A binder for this site on a bacterial glutaredoxin has to satisfy several kinds of chemistry within a small area. Loops expose backbone groups that can form hydrogen bonds, aromatic and aliphatic side chains offer nonpolar surface, and an acidic helix lies close to an arginine. The binder here is a nanobody, and both chains are numbered sequentially, without an antibody numbering scheme.

Target sequence: MDDAPGDAVPVVMYATGGCVFCLLARRLLKKKGVAFQEIRVDRDPEQWDVMEARSGRHTVPQVFAGERHLGGYSDLAALDRAGELDAALGLSRPGG

Starting nanobody: QVQLVESGGGLVQPGGSLRLSCAASGFILSIYRNTWVRQAPGKGPEWIADISGGRTRYRDDSTKGRFTISRDNAKNTLYLQMTSLKPEDTALYYCTAIGFPEGDPYRIIRYRGPGTQVTVSS

Structure prediction before any mutation:
């Protein structure tokens, strides 16, 4: 687990309003307390092209921490189960 | 293999008509939202029209007056009938299909074709 003091890692999620994994990814990021920008590809269809170019994927959700592609909900959940999601999001471990 | 392939583009005079086709293979087009998008040189992609669940939407009233989106489910093919074409309609036209992959109700996927060029010129 890596924690770089003073570094803010911008977190971006490409999503729609209605997909189950989008809802679950949104809930997980909110539960972690990480600030993130949500890009609604259903409101801005040009962002589908941007997401596909950045991720190599054709599905939502897709989450990035800085330039690192973390993946979709299943990938975030796997990182969380492994105890690796906080570090990937640039968060400090709670309680130390 | 999933594929969308557009056809029917070409060179046409102002005032002319074209019918674009978007043939889908490897999936059932009608269970997705099907969209026509165009991209003119030096501009970003521009949404034109879509069809989902038998309902159609158009970018604006001007588009609805000249363009008609339709789908033939038996042929698994989406169409865009264009009339009264103008030089500003010159663009690469492509189709997309957005929805839930078969057997996967949790995430949304977008398929996109390579496009067909429409050039409106004297």
């Amino acid at each position: 687990m890596d924690d770089a003091p003073g570094d803010a890692v911008p977190v971006v999620m490409y999503a729609t309003g209605g997909c189950v994994f989008c809802l679950l990814a949104r809930r997980l990021l909110k539960k972690k307390g990480v600030a993130f920008q949500e890009i609604r590809v259903d409101r801005d269809p040009e962002q589908w092209d941007v997401m596909e170019a950045r991720s190599g994927r054709h599905t939502v959700p897709q989450v990035f921490a800085g330039e690192r592609h973390l993946g979709g909900y299943s990938d975030l959940a796997a990182l969380d189960r492994a105890g690796e999601l906080d570090a990937a999001l640039g968060l400090s471990r709670p309680g130390g | 293999q999933v594929q969308l392939v557009e056809s029917g583009g070409g060179l046409v005079q102002p005032g002319g008509s074209l019918r674009l086709s978007c043939a889908a293979s490897g999936f059932i087009l009608s269970i997705y939202r099907n969209t026509w998008v165009r991209q003119a040189p030096g501009k970003g992609p521009e949404w034109i029209a879509d069809i989902s669940g038998g309902r159609t939407r158009y970018r604006d009233d001007s588009t609805k007056g000249r363009f008609t989106i339709s789908r033939d489910n038996a042929k698994n093919t989406l169409y865009l009938q264009m009339t009264s074409l103008k030089p500003e309609d010159t663009a690469l036209y492509y189709c997309t299909a957005i929805g839930f992959p078969e057997g996967d109700p949790y995430r949304i996927i977008r398929y996109r074709g390579p496009g067909t060029q429409v050039t409106v010129s004297s």

All structures, and the effects of all changes, are computed predictions rather than measurements.

In the starting design, the nanobody's CDR3 loop makes most of the contacts. Its Y106, I108 and R110 form backbone-to-backbone hydrogen bonds with the target, while its I98 rests against target W48. From the framework, R112 forms a salt bridge with target D49.

The first variant carries Y106G. The tyrosine lies against target V20 and F21, and its backbone bonds to theirs. Predicted affinity rises sharply, and this variant becomes the current lead. Glycine gives up the packing but keeps the hydrogen bonds. Elsewhere, framework V37 and P45 gain contact with the target's P45, binder R33 approaches target R43, and binder I108 loses touch with target T16 and W48. Removing the ring may let the nanobody settle more comfortably around the backbone pairing.

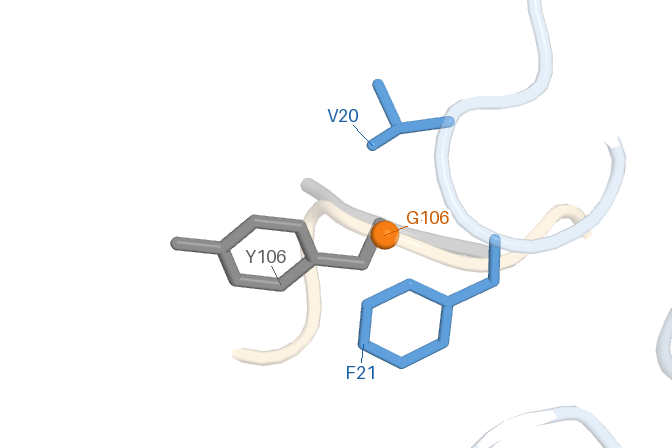
Y106G beside target V20 and F21, with the old side chain in gray, the new residue in orange and target residues in blue. In every panel, a dashed line is a polar contact in that particular model; only those that persist from model to model count as bonds in the text.

The next variant combines E102S, R107E and I108E in CDR3. E102 has no lasting contact, R107 touches target T59, and I108 sits against target C19 and V60. The modelled interaction gets much weaker, and the changes are dropped. No reliable binding geometry emerges. A carboxylate in the nonpolar surroundings of position 108 is a plausible cause, though its effect is not isolated.

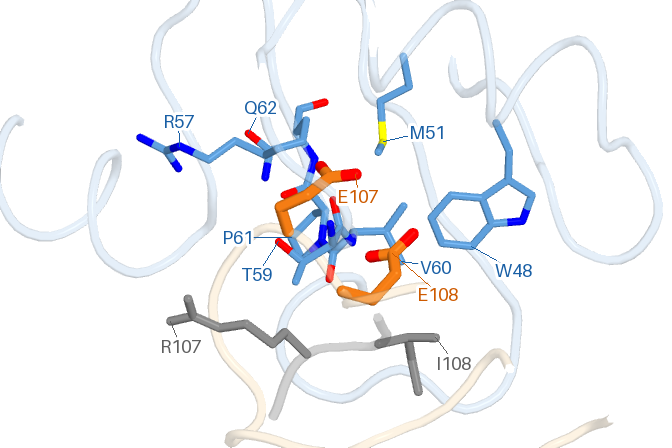
I108E and R107E laid onto the earlier design's pose, near target W48, T59 and V60.

D104N turns a CDR3 carboxylate into an amide, at a position with no persistent target contact. The predicted effect is strongly negative, so the current lead stays. The nanobody can no longer be placed with confidence, and the contacts do not explain why.

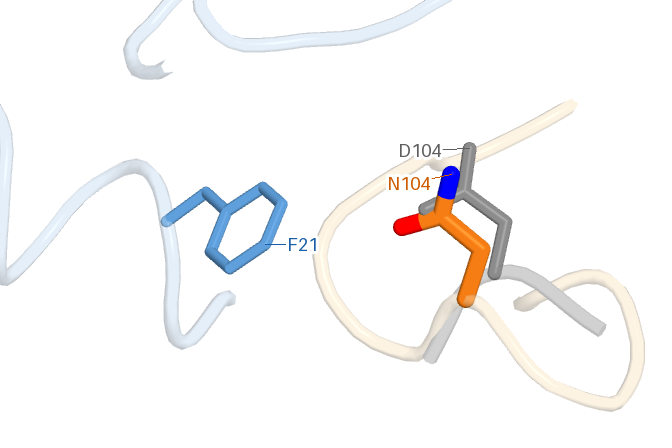
D104N with target F21.

D104N appears again, now with R33E and R107E. In the current lead, R33 of CDR1 is near the like-charged target R43, D104 makes no steady contact, and R107 rests on target T59. The combination is computed to be favorable, and all three changes are carried forward. E33 grazes target R43, N104 grazes F21, and E107 lies against F21 and T59, while binder I108 regains target T16 and W48. Relief of repulsion near R43 may contribute, but no single change can be credited. Since D104N alone is unfavorable, its effect seems to depend on the surrounding sequence.

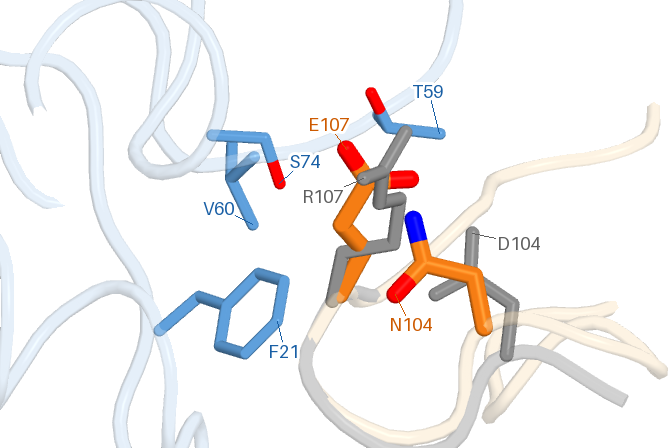
R107E and D104N with target F21, T59, V60 and S74.

Another variant brings together N104F, E107W and R110V. N104 and E107 both lie by target F21, with E107 also on T59. R110 leans on target W48, forms salt bridges with D49 and E52, and bonds to the backbone of H58. This variant is predicted to bind far worse and is set aside. It yields no dependable pose. Loss of the salt bridges is a likely factor, although the new aromatic rings could also interfere.

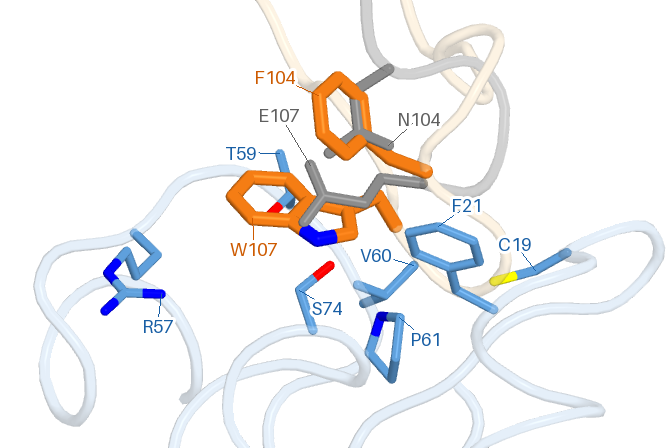
E107W and N104F laid onto the earlier design's pose, near target C19, F21 and T59.

F100P replaces a CDR3 phenylalanine that by now only brushes target G18. The modelled interaction gets stronger, making this the current lead. Proline has no steady target contact, so direct packing does not account for the gain. Its ring restricts the backbone and might favor the loop's bound shape.

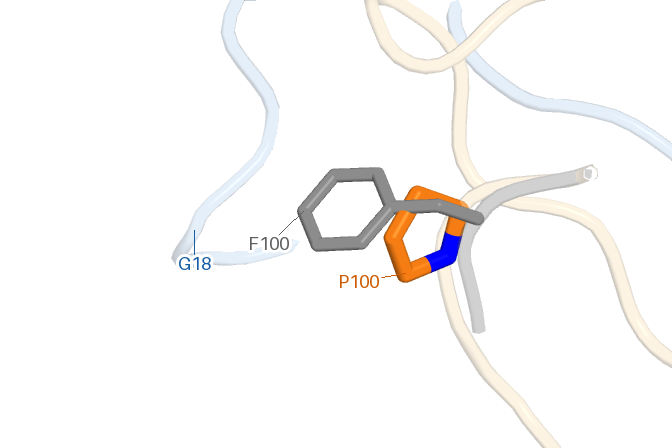
F100P with target G18.

E107L puts a nonpolar side chain in place of the glutamate lying against target F21 and T59. Predicted affinity is essentially unchanged, and E107 is retained. Leucine touches the same residues, though the hydrogen bond from binder G106 to target V20 is lost. A negative charge appears unnecessary at position 107.

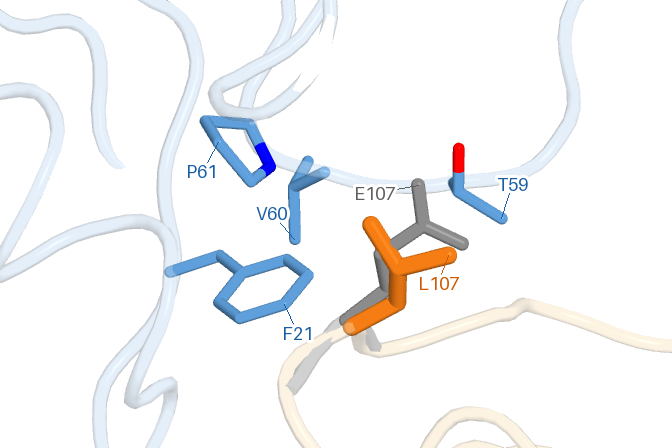
E107L with target F21, T59, V60 and P61.

In I109S, a small polar residue replaces the isoleucine that covers target H58 and T59. The change is computed to be unfavorable and is not kept. Serine makes only glancing contact with target W48, H58 and T59, which suggests that the bulk of isoleucine provides useful packing.

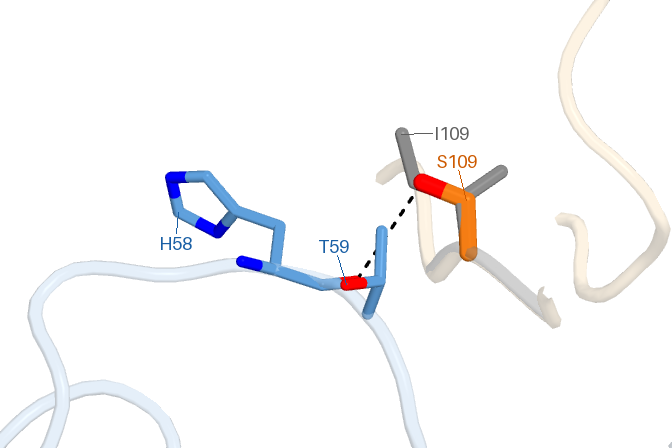
I109S with target H58 and T59.

The neighboring I108 nestles among target T16, C19 and V60 and pairs with the backbone of V60. I108L exchanges it for its isomer. Predicted affinity falls steeply. Leucine keeps the V60 hydrogen bond but packs only against C19, and the backbone bonds from binder G106 to target V20 and binder R110 to target H58 disappear. Moving the branch point by one carbon probably spoils a close fit and disturbs the loop on both sides.

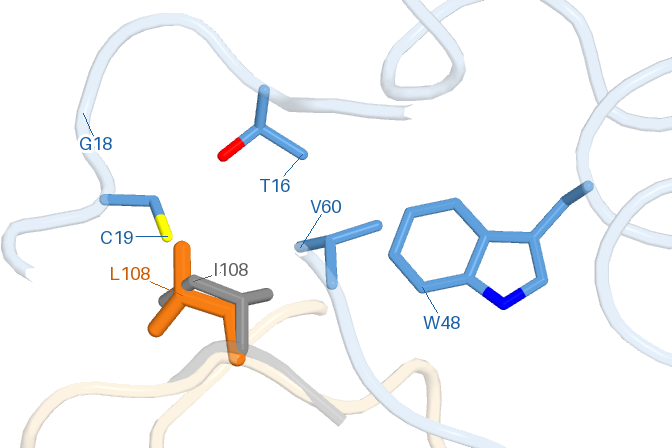
I108L with target T16, C19, W48 and V60.

Starting again from isoleucine and its contacts, I108M introduces an unbranched, flexible side chain. The predicted effect is negative, though less severe than with leucine. Methionine reaches target C19 and V60 but misses T16. Binder R110 again loses its bond to target H58, and binder E33 comes near the like-charged target D42. Flexibility may allow methionine to reproduce part of the isoleucine fit.

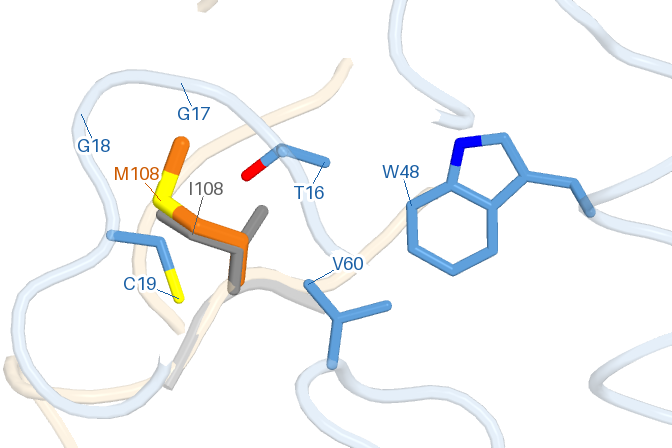
I108M with target T16, C19, W48 and V60.

I108K places a positive charge where the isoleucine meets target T16, C19 and V60. The variant is predicted to bind much worse, so I108 stays. Lysine touches C19 and V60 and hydrogen bonds to the backbone of target G17 and G18, while binder E107 gains a bond to target T59. However, binder R110 loses its bond to H58, binder R112 loses its salt bridge with D49, and binder E33 approaches D42. The new bonds apparently cannot repay these disruptions and the cost of stripping water from a charged group.

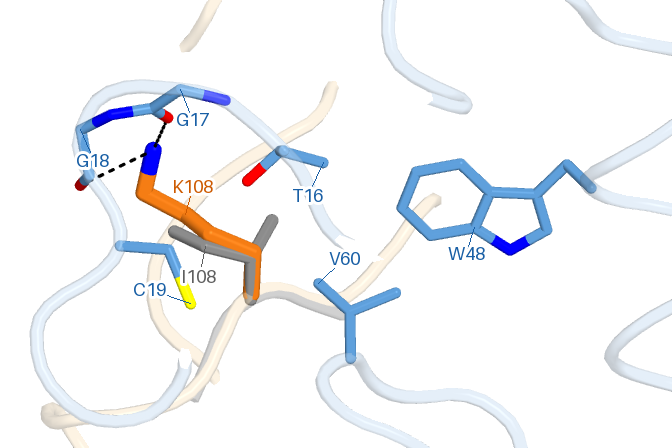
I108K with target T16, G17, G18, C19 and V60.

The changes I98Y, I108M and R110P come as a set. I98 touches target W48, I108 fills the space by C19 and V60, and R110 engages W48, D49, E52 and H58. The set is computed to be highly unfavorable and is discarded. No trustworthy pose results. Proline lacks both a positive charge and a backbone NH, which could matter at position 110, but I108M is already unfavorable alone and the part played by I98Y is unknown.

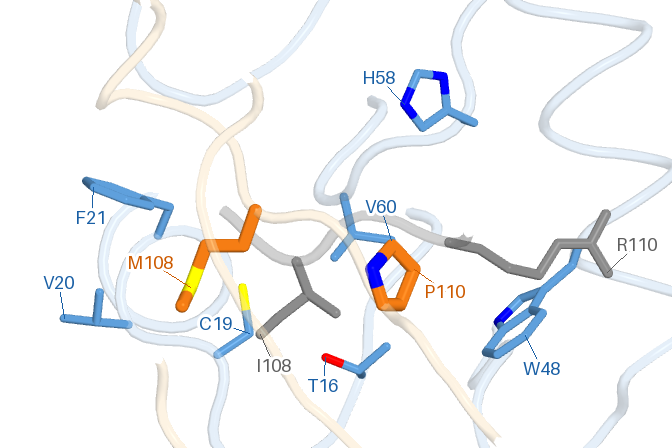
I108M and R110P with target T16, C19, W48, H58 and V60.

In CDR2, R57D reverses the charge of a binder arginine that lies against target R43. The modelled interaction gets weaker, and R57 remains. Aspartate does form a salt bridge with R43, but CDR3 loses its backbone bonds to target V20 and H58, along with the contact between I108 and target T16. A local attraction may thus come at the expense of the fit elsewhere.

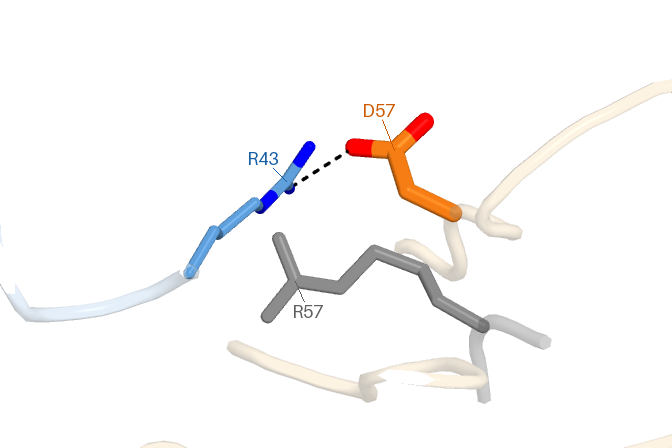
R57D with target R43.

R110I substitutes a branched hydrocarbon for the arginine that lies on target W48 and pairs with D49 and E52. Predicted affinity falls a long way, and the change is rejected. The bound arrangement becomes uncertain, plausibly because isoleucine offers the acidic helix no complementary charge.

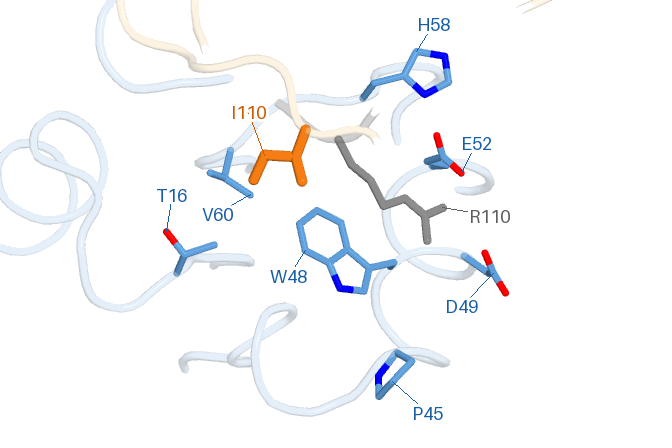
R110I with target W48, D49, E52 and H58.

A further variant contains N104W, I109D and R110L. N104 skims target F21, I109 covers H58 and T59, and R110 spans W48, D49 and E52. The predicted effect is large and negative, leaving the current lead in place. W104 and D109 make only faint contact. L110 keeps the H58 bond and meets target T16, W48 and V60, but has no salt bridges. The nanobody shifts, rearranging its framework contacts and gaining a bond from its P105 to target S74. These contacts probably fail to make up for those lost at positions 109 and 110.

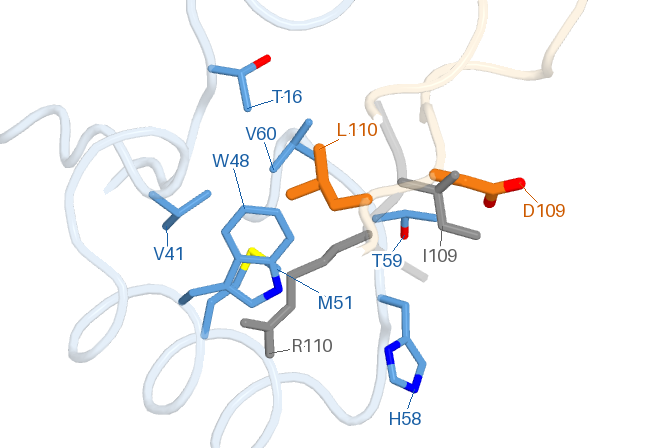
R110L and I109D with target T16, W48, H58, T59 and V60.

R110K exchanges the arginine facing target W48, D49 and E52 for another cation. The modelled interaction gets far weaker, and arginine is kept. With no well-defined pose even for lysine, charge alone seems insufficient. Arginine's longer reach and flat guanidinium group may be needed to engage the tryptophan and the carboxylates together.

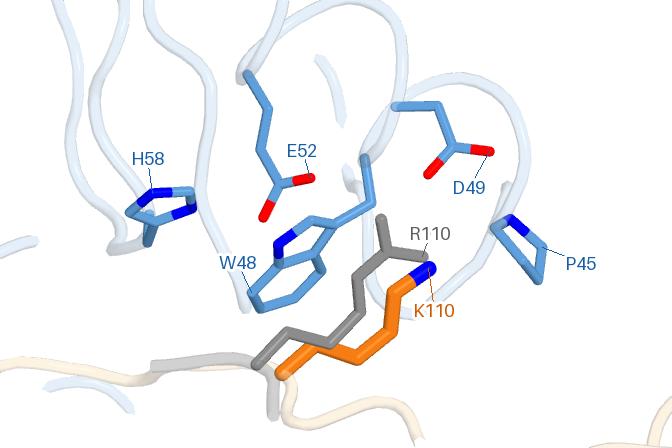
R110K with target W48, D49, E52 and H58.

I28T makes a CDR1 residue more polar, at a position with no regular target contact. The predicted effect is neutral, and the change is not adopted. Threonine also stays clear of the target, which likely explains the indifference.

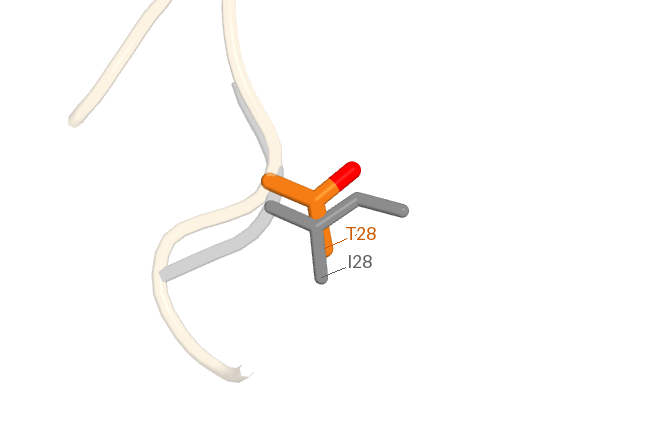
I28T, with no target residue close enough to be drawn.

The best design of the series carries R33E, F100P, D104N, Y106G and R107E. It is predicted to bind far better than the start, and its interface is modelled with confidence.

Final sequence: QVQLVESGGGLVQPGGSLRLSCAASGFILSIYENTWVRQAPGKGPEWIADISGGRTRYRDDSTKGRFTISRDNAKNTLYLQMTSLKPEDTALYYCTAIGPPEGNPGEIIRYRGPGTQVTVSS

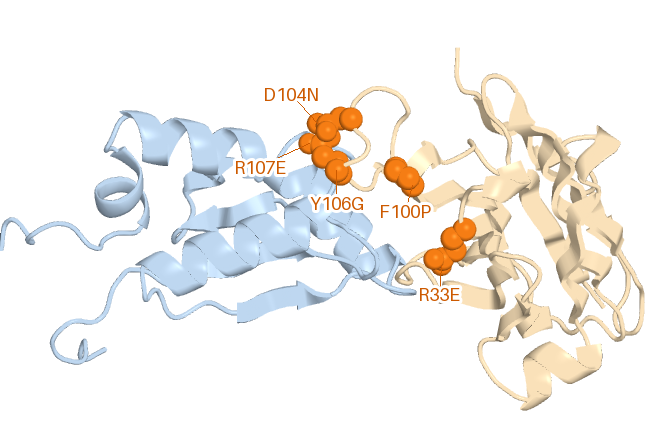
The whole final complex, with the target in pale blue, the binder in pale orange and side chains that differ from the start as orange spheres.

For this target, the predictions favor a CDR3 whose backbone at positions 106, 108 and 110 pairs with target V20 and F21, V60, and H58, respectively. They prefer glycine to tyrosine at 106, and call for isoleucine at 108 to fit among target T16, C19 and V60, a substantial nonpolar side chain at 109, and arginine at 110 to meet target W48, D49 and E52. Position 107 accepts glutamate or leucine, and proline is preferred to phenylalanine at 100. Binder V37, P45, W47, I98 and R112 support this core along the target's acidic helix, while E33, N104 and E107 are favored as a group.

The predictions argue against charge or altered shape at 108, a small polar residue at 109, and replacement of R110, even by lysine. They also disfavor new polar contacts, such as a salt bridge from binder position 57, when these come with a poorer fit along CDR3.